# Mutating an antibody Fv against a bacterial DUF1818 protein

The target was a bacterial DUF1818 domain-containing protein, and the binder was an antibody Fv.

Target sequence: MRVLKKGNGWRIGVNPVAREFKGLVGTDEWAVELTEAELNDFCRLLRQLADTMQQMESELMDEEKIACEAESSLLWMEVEGYPHAYSLRFILNSGRGVEGKWDSTVVRDLIQAAAMLDVF

Starting design: VH: QVQLVQSGAEVKKPGASVKVSCKASGYRSSFANIHWVRQAPGQGLEWMGYIAPFNGNTKYHQNFKDRVTMTRDTSISTAYMELSRLRSDDTAVYYCARGDVRTSPFRDFVYWGQGTTVTVSS VL: DIVMSQSPSSLSASVGDRVTITCKSSQSFLPRLGGDENLAWYQQKPGKSPKLLIYWASERASGVPDRFSGSGSGTDFTLTISSLQPEDFATYYCQQGFRTVTFGQGTKLEIK

The starting design lay across the target's strands and reached a neighbouring helix, where heavy-chain F31 and F54 rested against target M56. Heavy-chain CDR3 ran along target residues 64 to 69, and heavy-chain Y50, K59 and R107 converged on target E69. The light chain covered the adjoining surface, including target E71, W76, I91 and E99.

Numbering is sequential along each chain, and the template is the best design at any given step. All structures and changes in binding described here were computed, and none was measured.

## 1. Heavy-chain V101L + light-chain F98Y

Heavy-chain V101 lay against target E64 and made a backbone hydrogen bond with K65, while light-chain F98 rested on target I91. The pair was predicted to be advantageous and became the template.

The leucine kept the valine's contacts. The tyrosine still touched target I91, but added a hydrogen bond to E99 and engaged R89 through packing and a backbone hydrogen bond. Heavy-chain Y27 also reached target E64. The new hydroxyl was a plausible contributor, although the two mutations were not separated.

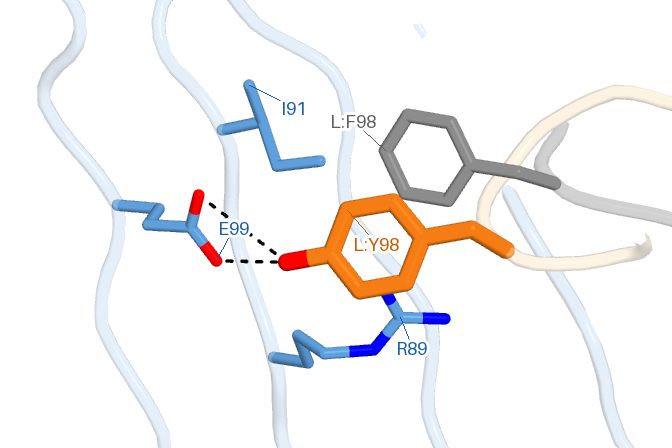
Light-chain F98Y beside target R89, I91 and E99, with the old side chain gray, the new one orange and target residues blue. The close-ups each come from a single predicted structure, whose polar contacts are dashed; the text goes by what most predictions agree on, which may be fewer bonds.

## 2. Heavy-chain Y50R + S104T

Heavy-chain Y50 lay against target E69 and hydrogen-bonded to it; heavy-chain S104 had no lasting contact. Together the mutations were predicted to be damaging, and the template stood.

The arginine formed a salt bridge with target E69, while the threonine stayed free. Heavy-chain K59, however, left target E69 for E71. Another positive charge may have crowded a glutamate that already had basic partners.

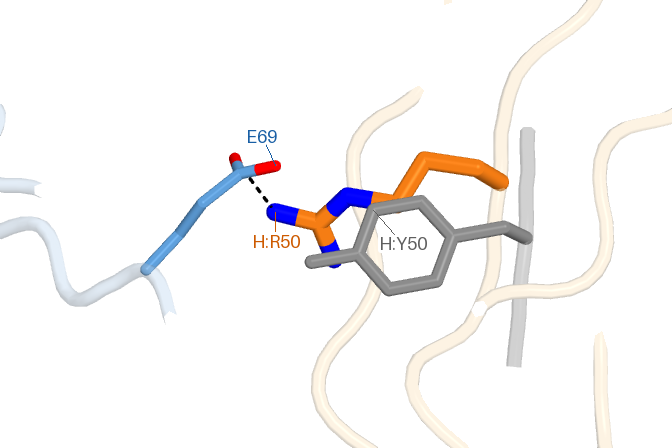
Heavy-chain Y50R beside target E69.

## 3. Heavy-chain Y27N

Heavy-chain Y27 touched target E64 and made a hydrogen bond to it. Asparagine was predicted to be tolerated, with essentially no change, and was not carried forward.

The shorter side chain found no stable partner. The lost bond was probably dispensable, perhaps because heavy-chain R28 and L101 also held target E64.

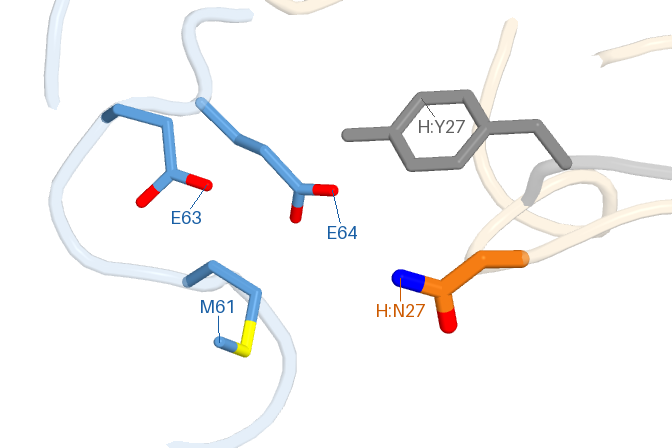
Heavy-chain Y27N with target M61, E63 and E64.

## 4. Heavy-chain R28G + light-chain Y98F

Heavy-chain R28 formed a salt bridge with target E64 and bonded to the backbone of E59. Light-chain Y98 engaged target R89, I91 and E99. This combination was predicted to be damaging and was dropped.

Glycine only grazed target E64, and phenylalanine kept just the packing on I91. Both chains gave up polar contacts, so either mutation could have borne the cost.

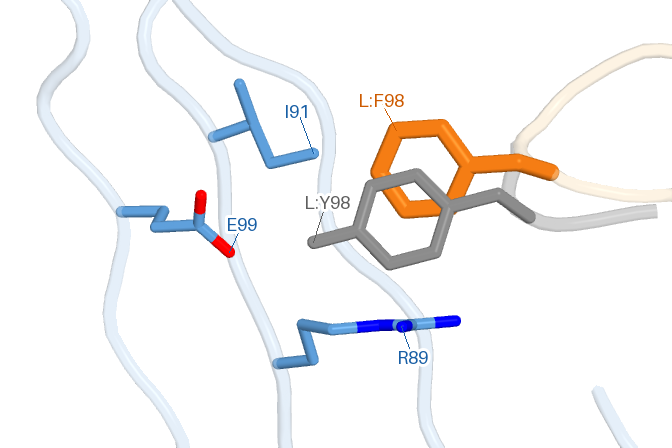
Light-chain Y98F with target R89, I91 and E99.

## 5. Heavy-chain R107N

Heavy-chain R107 made salt bridges with target E69 and E78, despite lying near the positive target R89. Replacing it was predicted to be severely damaging, so the arginine stayed.

Asparagine made no persistent contact. It was presumably too short to span the glutamates and had no charge to offer them. The bridges appeared to outweigh any repulsion from target R89.

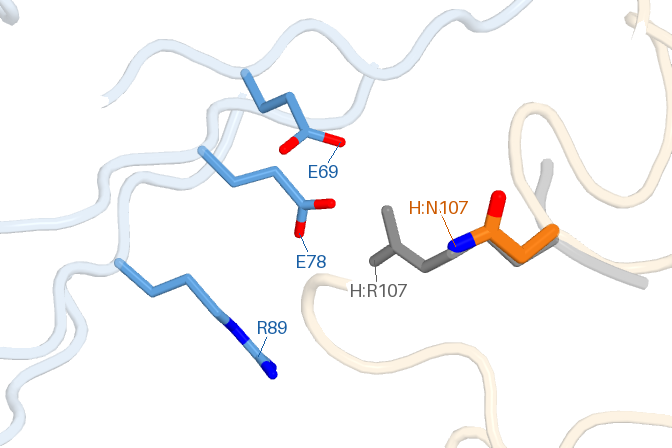
Heavy-chain R107N with target E69, E78 and R89.

## 6. Light-chain R99W

Light-chain R99 lay on target W76, paired with E71 and hydrogen-bonded to N93. Tryptophan here was predicted to be damaging and was not kept.

The indole settled against target W76 and I91 but made neither polar interaction. Arginine probably suited this mixed patch because its stem could pack while its charged tip served the polar neighbours.

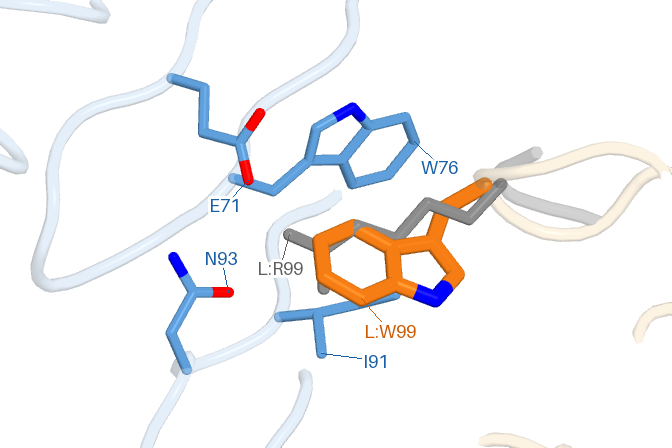
Light-chain R99W with target E71, W76, I91 and N93.

## 7. Heavy-chain S104K + F106D

Heavy-chain S104 had no regular partner, and heavy-chain F106 covered target I66 and A67. The double mutation was predicted to be roughly neutral, leaving the template unchanged.

The lysine gained a salt bridge to target E80. The aspartate lost the ring's packing and sat near the similarly charged target E78, while heavy-chain R107 lost its bridge to target E69. A gain and a loss may have cancelled.

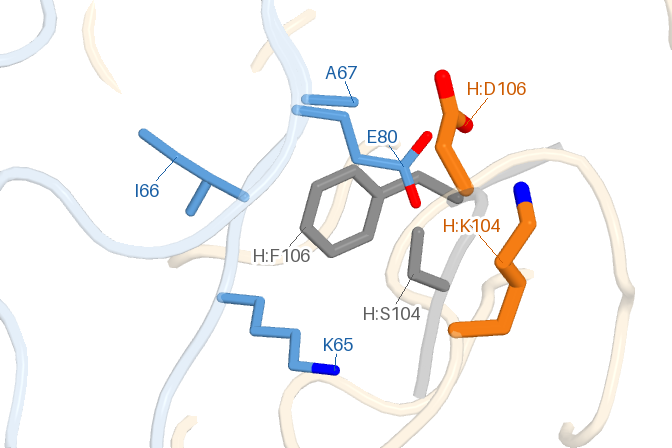
Heavy-chain S104K + F106D with target K65, I66, A67 and E80.

## 8. Heavy-chain N55Y + light-chain R99W

Heavy-chain N55 only brushed target T52, whereas light-chain R99 held target E71, W76 and N93. The pair was predicted to be strongly damaging and was discarded.

The tyrosine hydrogen-bonded to target T52 and the Q48 backbone, and the tryptophan again offered only packing. Since light-chain R99W alone had cost less, the tyrosine seemed to add harm in this background despite its new bonds. One possible cause was heavy-chain K59 moving from target E69 to E71, as in step 2.

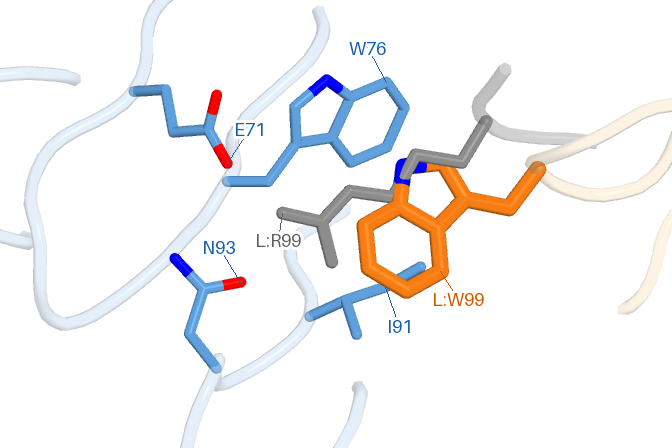
Light-chain R99W among target E71, W76, I91 and N93.

## 9. Heavy-chain R28G + D100P

Heavy-chain R28 contacted target E59 and E64, while heavy-chain D100 had no sustained contact with the target. These mutations were predicted to be severely damaging, and the template was retained.

The variant could not be placed reliably, so contacts could not explain the result. Proline may have distorted heavy-chain CDR3 just before its backbone bond to target K65, but that remained conjecture.

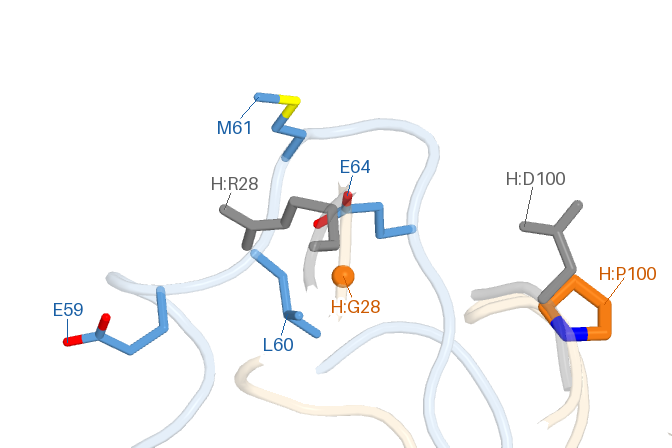
Heavy-chain R28G + D100P, laid onto the earlier design's pose, with target E59, L60, M61 and E64.

## 10. Heavy-chain Y27F + Y50H

Heavy-chain Y27 and Y50 hydrogen-bonded to target E64 and E69, respectively. Exchanging both was predicted to be tolerated but brought no gain, and neither mutation was adopted.

Phenylalanine had no stable contact, histidine scarcely reached target E69, and heavy-chain R28 let go of target E59 and E64. Either these interactions mattered little, or new packing by heavy-chain F54 on target T52 and heavy-chain L101 on target I66 compensated.

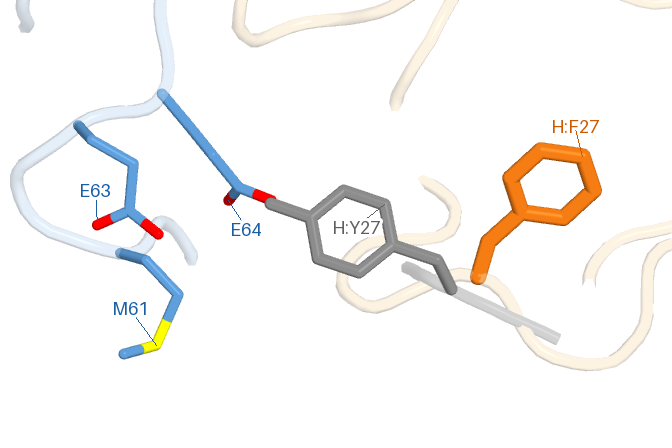
Heavy-chain Y27F with target M61, E63 and E64.

## 11. Heavy-chain L101E + light-chain Y98D

Heavy-chain L101 lay along target E64 and K65, and light-chain Y98 met target R89, I91 and E99. Introducing the two acids was predicted to be highly damaging, and both were dropped.

No trustworthy binding arrangement emerged. Judging from the template, each carboxylate would have replaced a packing side chain next to a target glutamate, making repulsion a reasonable guess.

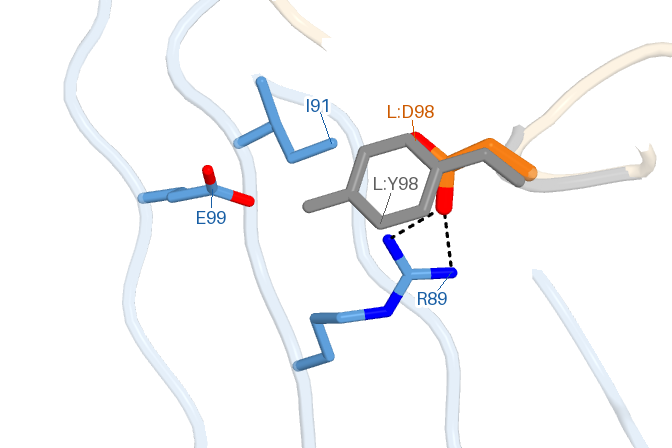
Light-chain Y98D with target R89, I91 and E99.

## 12. Heavy-chain F31I + light-chain N38Y

Heavy-chain F31 rested on M56 and E59 of the target helix, and light-chain N38 just skimmed target R89. This pair was predicted to be advantageous and gave the new template.

Isoleucine kept the contact with target E59 but not M56, while tyrosine packed against target R89 and hydrogen-bonded to it. The tyrosine's longer reach was the more obvious explanation, though neither mutation was tested alone.

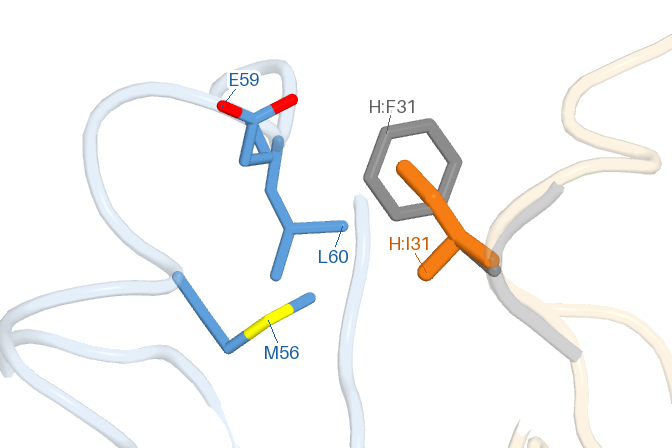
Heavy-chain F31I with target M56, E59 and L60.

## 13. Heavy-chain R107Y

In the new template, heavy-chain R107 still bridged target E69 and E78. Tyrosine was predicted to be severely damaging and was not retained.

It hydrogen-bonded to target E69 but could replace neither salt bridge. With both a small and a large neutral residue faring badly, positive charge looked like the key property here.

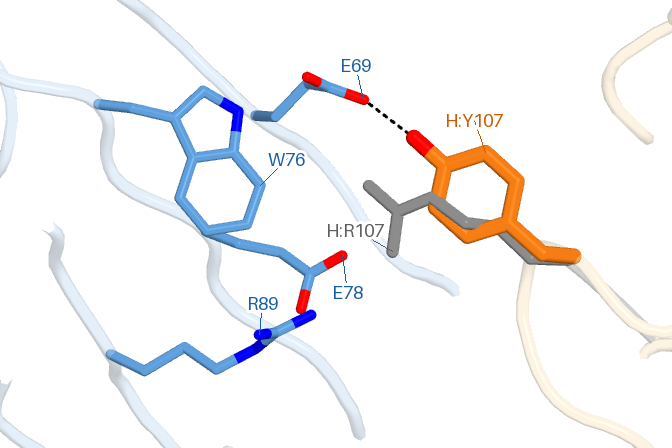
Heavy-chain R107Y with target E69, W76, E78 and R89.

## 14. Heavy-chain R28K + light-chain Y98F

Heavy-chain R28 held target E64 and the E59 backbone. Light-chain Y98 lay among target R89, I91 and E99, hydrogen-bonding to R89 and E99. The combination was predicted to be damaging, so the template stood.

Lysine preserved the arginine's polar contacts, though not its packing. Phenylalanine touched target W76, R89 and I91 but lost both hydrogen bonds, and heavy-chain P105 and light-chain Y38 also lost packing. Alongside steps 1 and 4, this pointed to the tyrosine hydroxyl without isolating it.

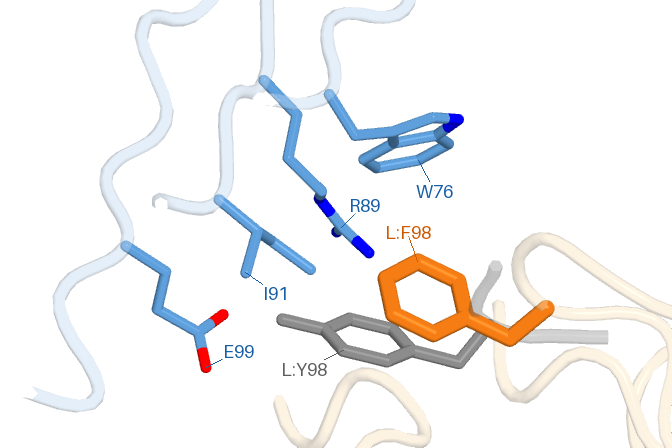
Light-chain Y98F with target W76, R89, I91 and E99.

## 15. Heavy-chain F106H

Heavy-chain F106 now lay against target A67, E69 and E78. Histidine was predicted to be advantageous and joined the template.

It kept the packing on target A67 and added a hydrogen bond to E69. Nearby, heavy-chain R102 gained a salt bridge to target E63, and heavy-chain P105 reached target E80. A polar ring probably suited these acidic surroundings better than a phenyl, without the negative charge of the aspartate in step 7.

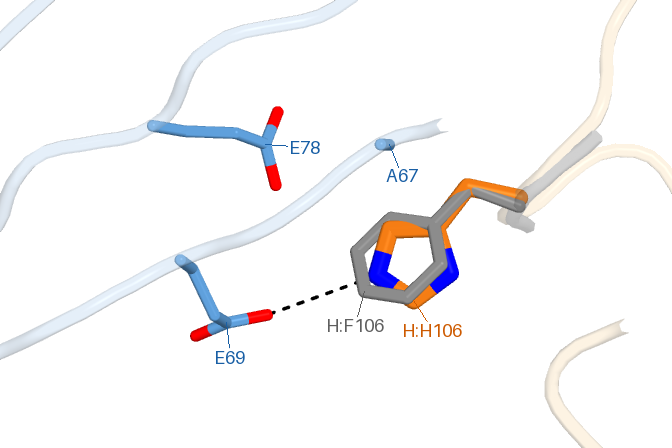
Heavy-chain F106H with target A67, E69 and E78.

## 16. Heavy-chain R102Y

Heavy-chain R102 lay against target E63 and formed a salt bridge with it. The mutation was predicted to be tolerated, with no clear difference, and was not carried forward.

Tyrosine covered target E63 and E64 and hydrogen-bonded to the latter, while heavy-chain Y27 lost its hold on that residue. This target loop seemed to accept one set of partners about as readily as another.

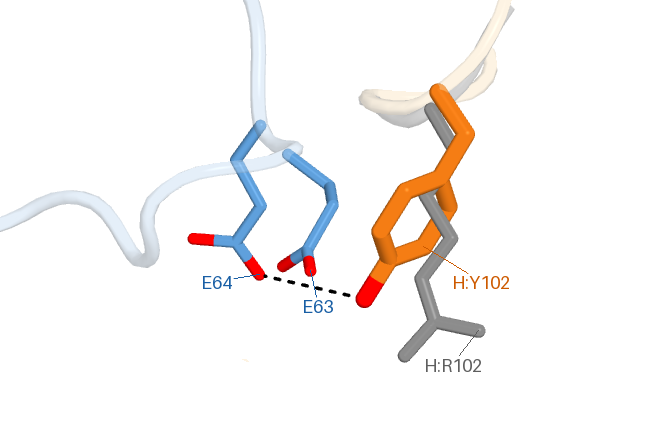
Heavy-chain R102Y with target E63 and E64.

## The final design and what the predictions favored

The best design came from step 15 and carried heavy-chain F31I + V101L + F106H with light-chain N38Y + F98Y. Its interface was modelled with confidence, and it was predicted to bind far better than the starting design.

Final design: VH: QVQLVQSGAEVKKPGASVKVSCKASGYRSSIANIHWVRQAPGQGLEWMGYIAPFNGNTKYHQNFKDRVTMTRDTSISTAYMELSRLRSDDTAVYYCARGDLRTSPHRDFVYWGQGTTVTVSS VL: DIVMSQSPSSLSASVGDRVTITCKSSQSFLPRLGGDEYLAWYQQKPGKSPKLLIYWASERASGVPDRFSGSGSGTDFTLTISSLQPEDFATYYCQQGYRTVTFGQGTKLEIK

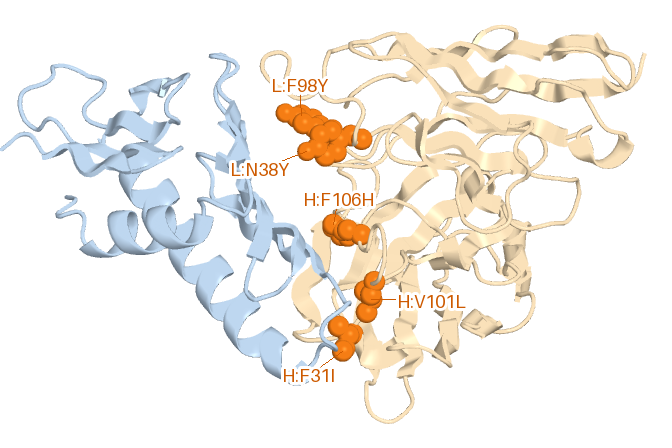
The whole final complex, with the target pale blue, the binder pale orange and side chains that differ from the start as orange spheres.

The predictions favored positive side chains facing the target's strand glutamates: above all arginine at heavy-chain 107 for target E69 and E78, then arginine at light-chain 99 for target E71. Histidine was preferred to phenylalanine at heavy-chain 106. Tyrosines at light-chain 38 and 98 combined packing with hydrogen bonds around target R89 and E99, while aliphatic residues served at heavy-chain 31 and 101, although the evidence for these came from paired mutations. Heavy-chain 27 and 102, facing the target's acidic loop, were more forgiving.

The predictions disfavored trading the central salt bridges for neutral side chains. With less certainty about the individual culprits, they also argued against drawing heavy-chain K59 away from target E69, placing proline at heavy-chain 100, or putting acids at heavy-chain 101 and light-chain 98.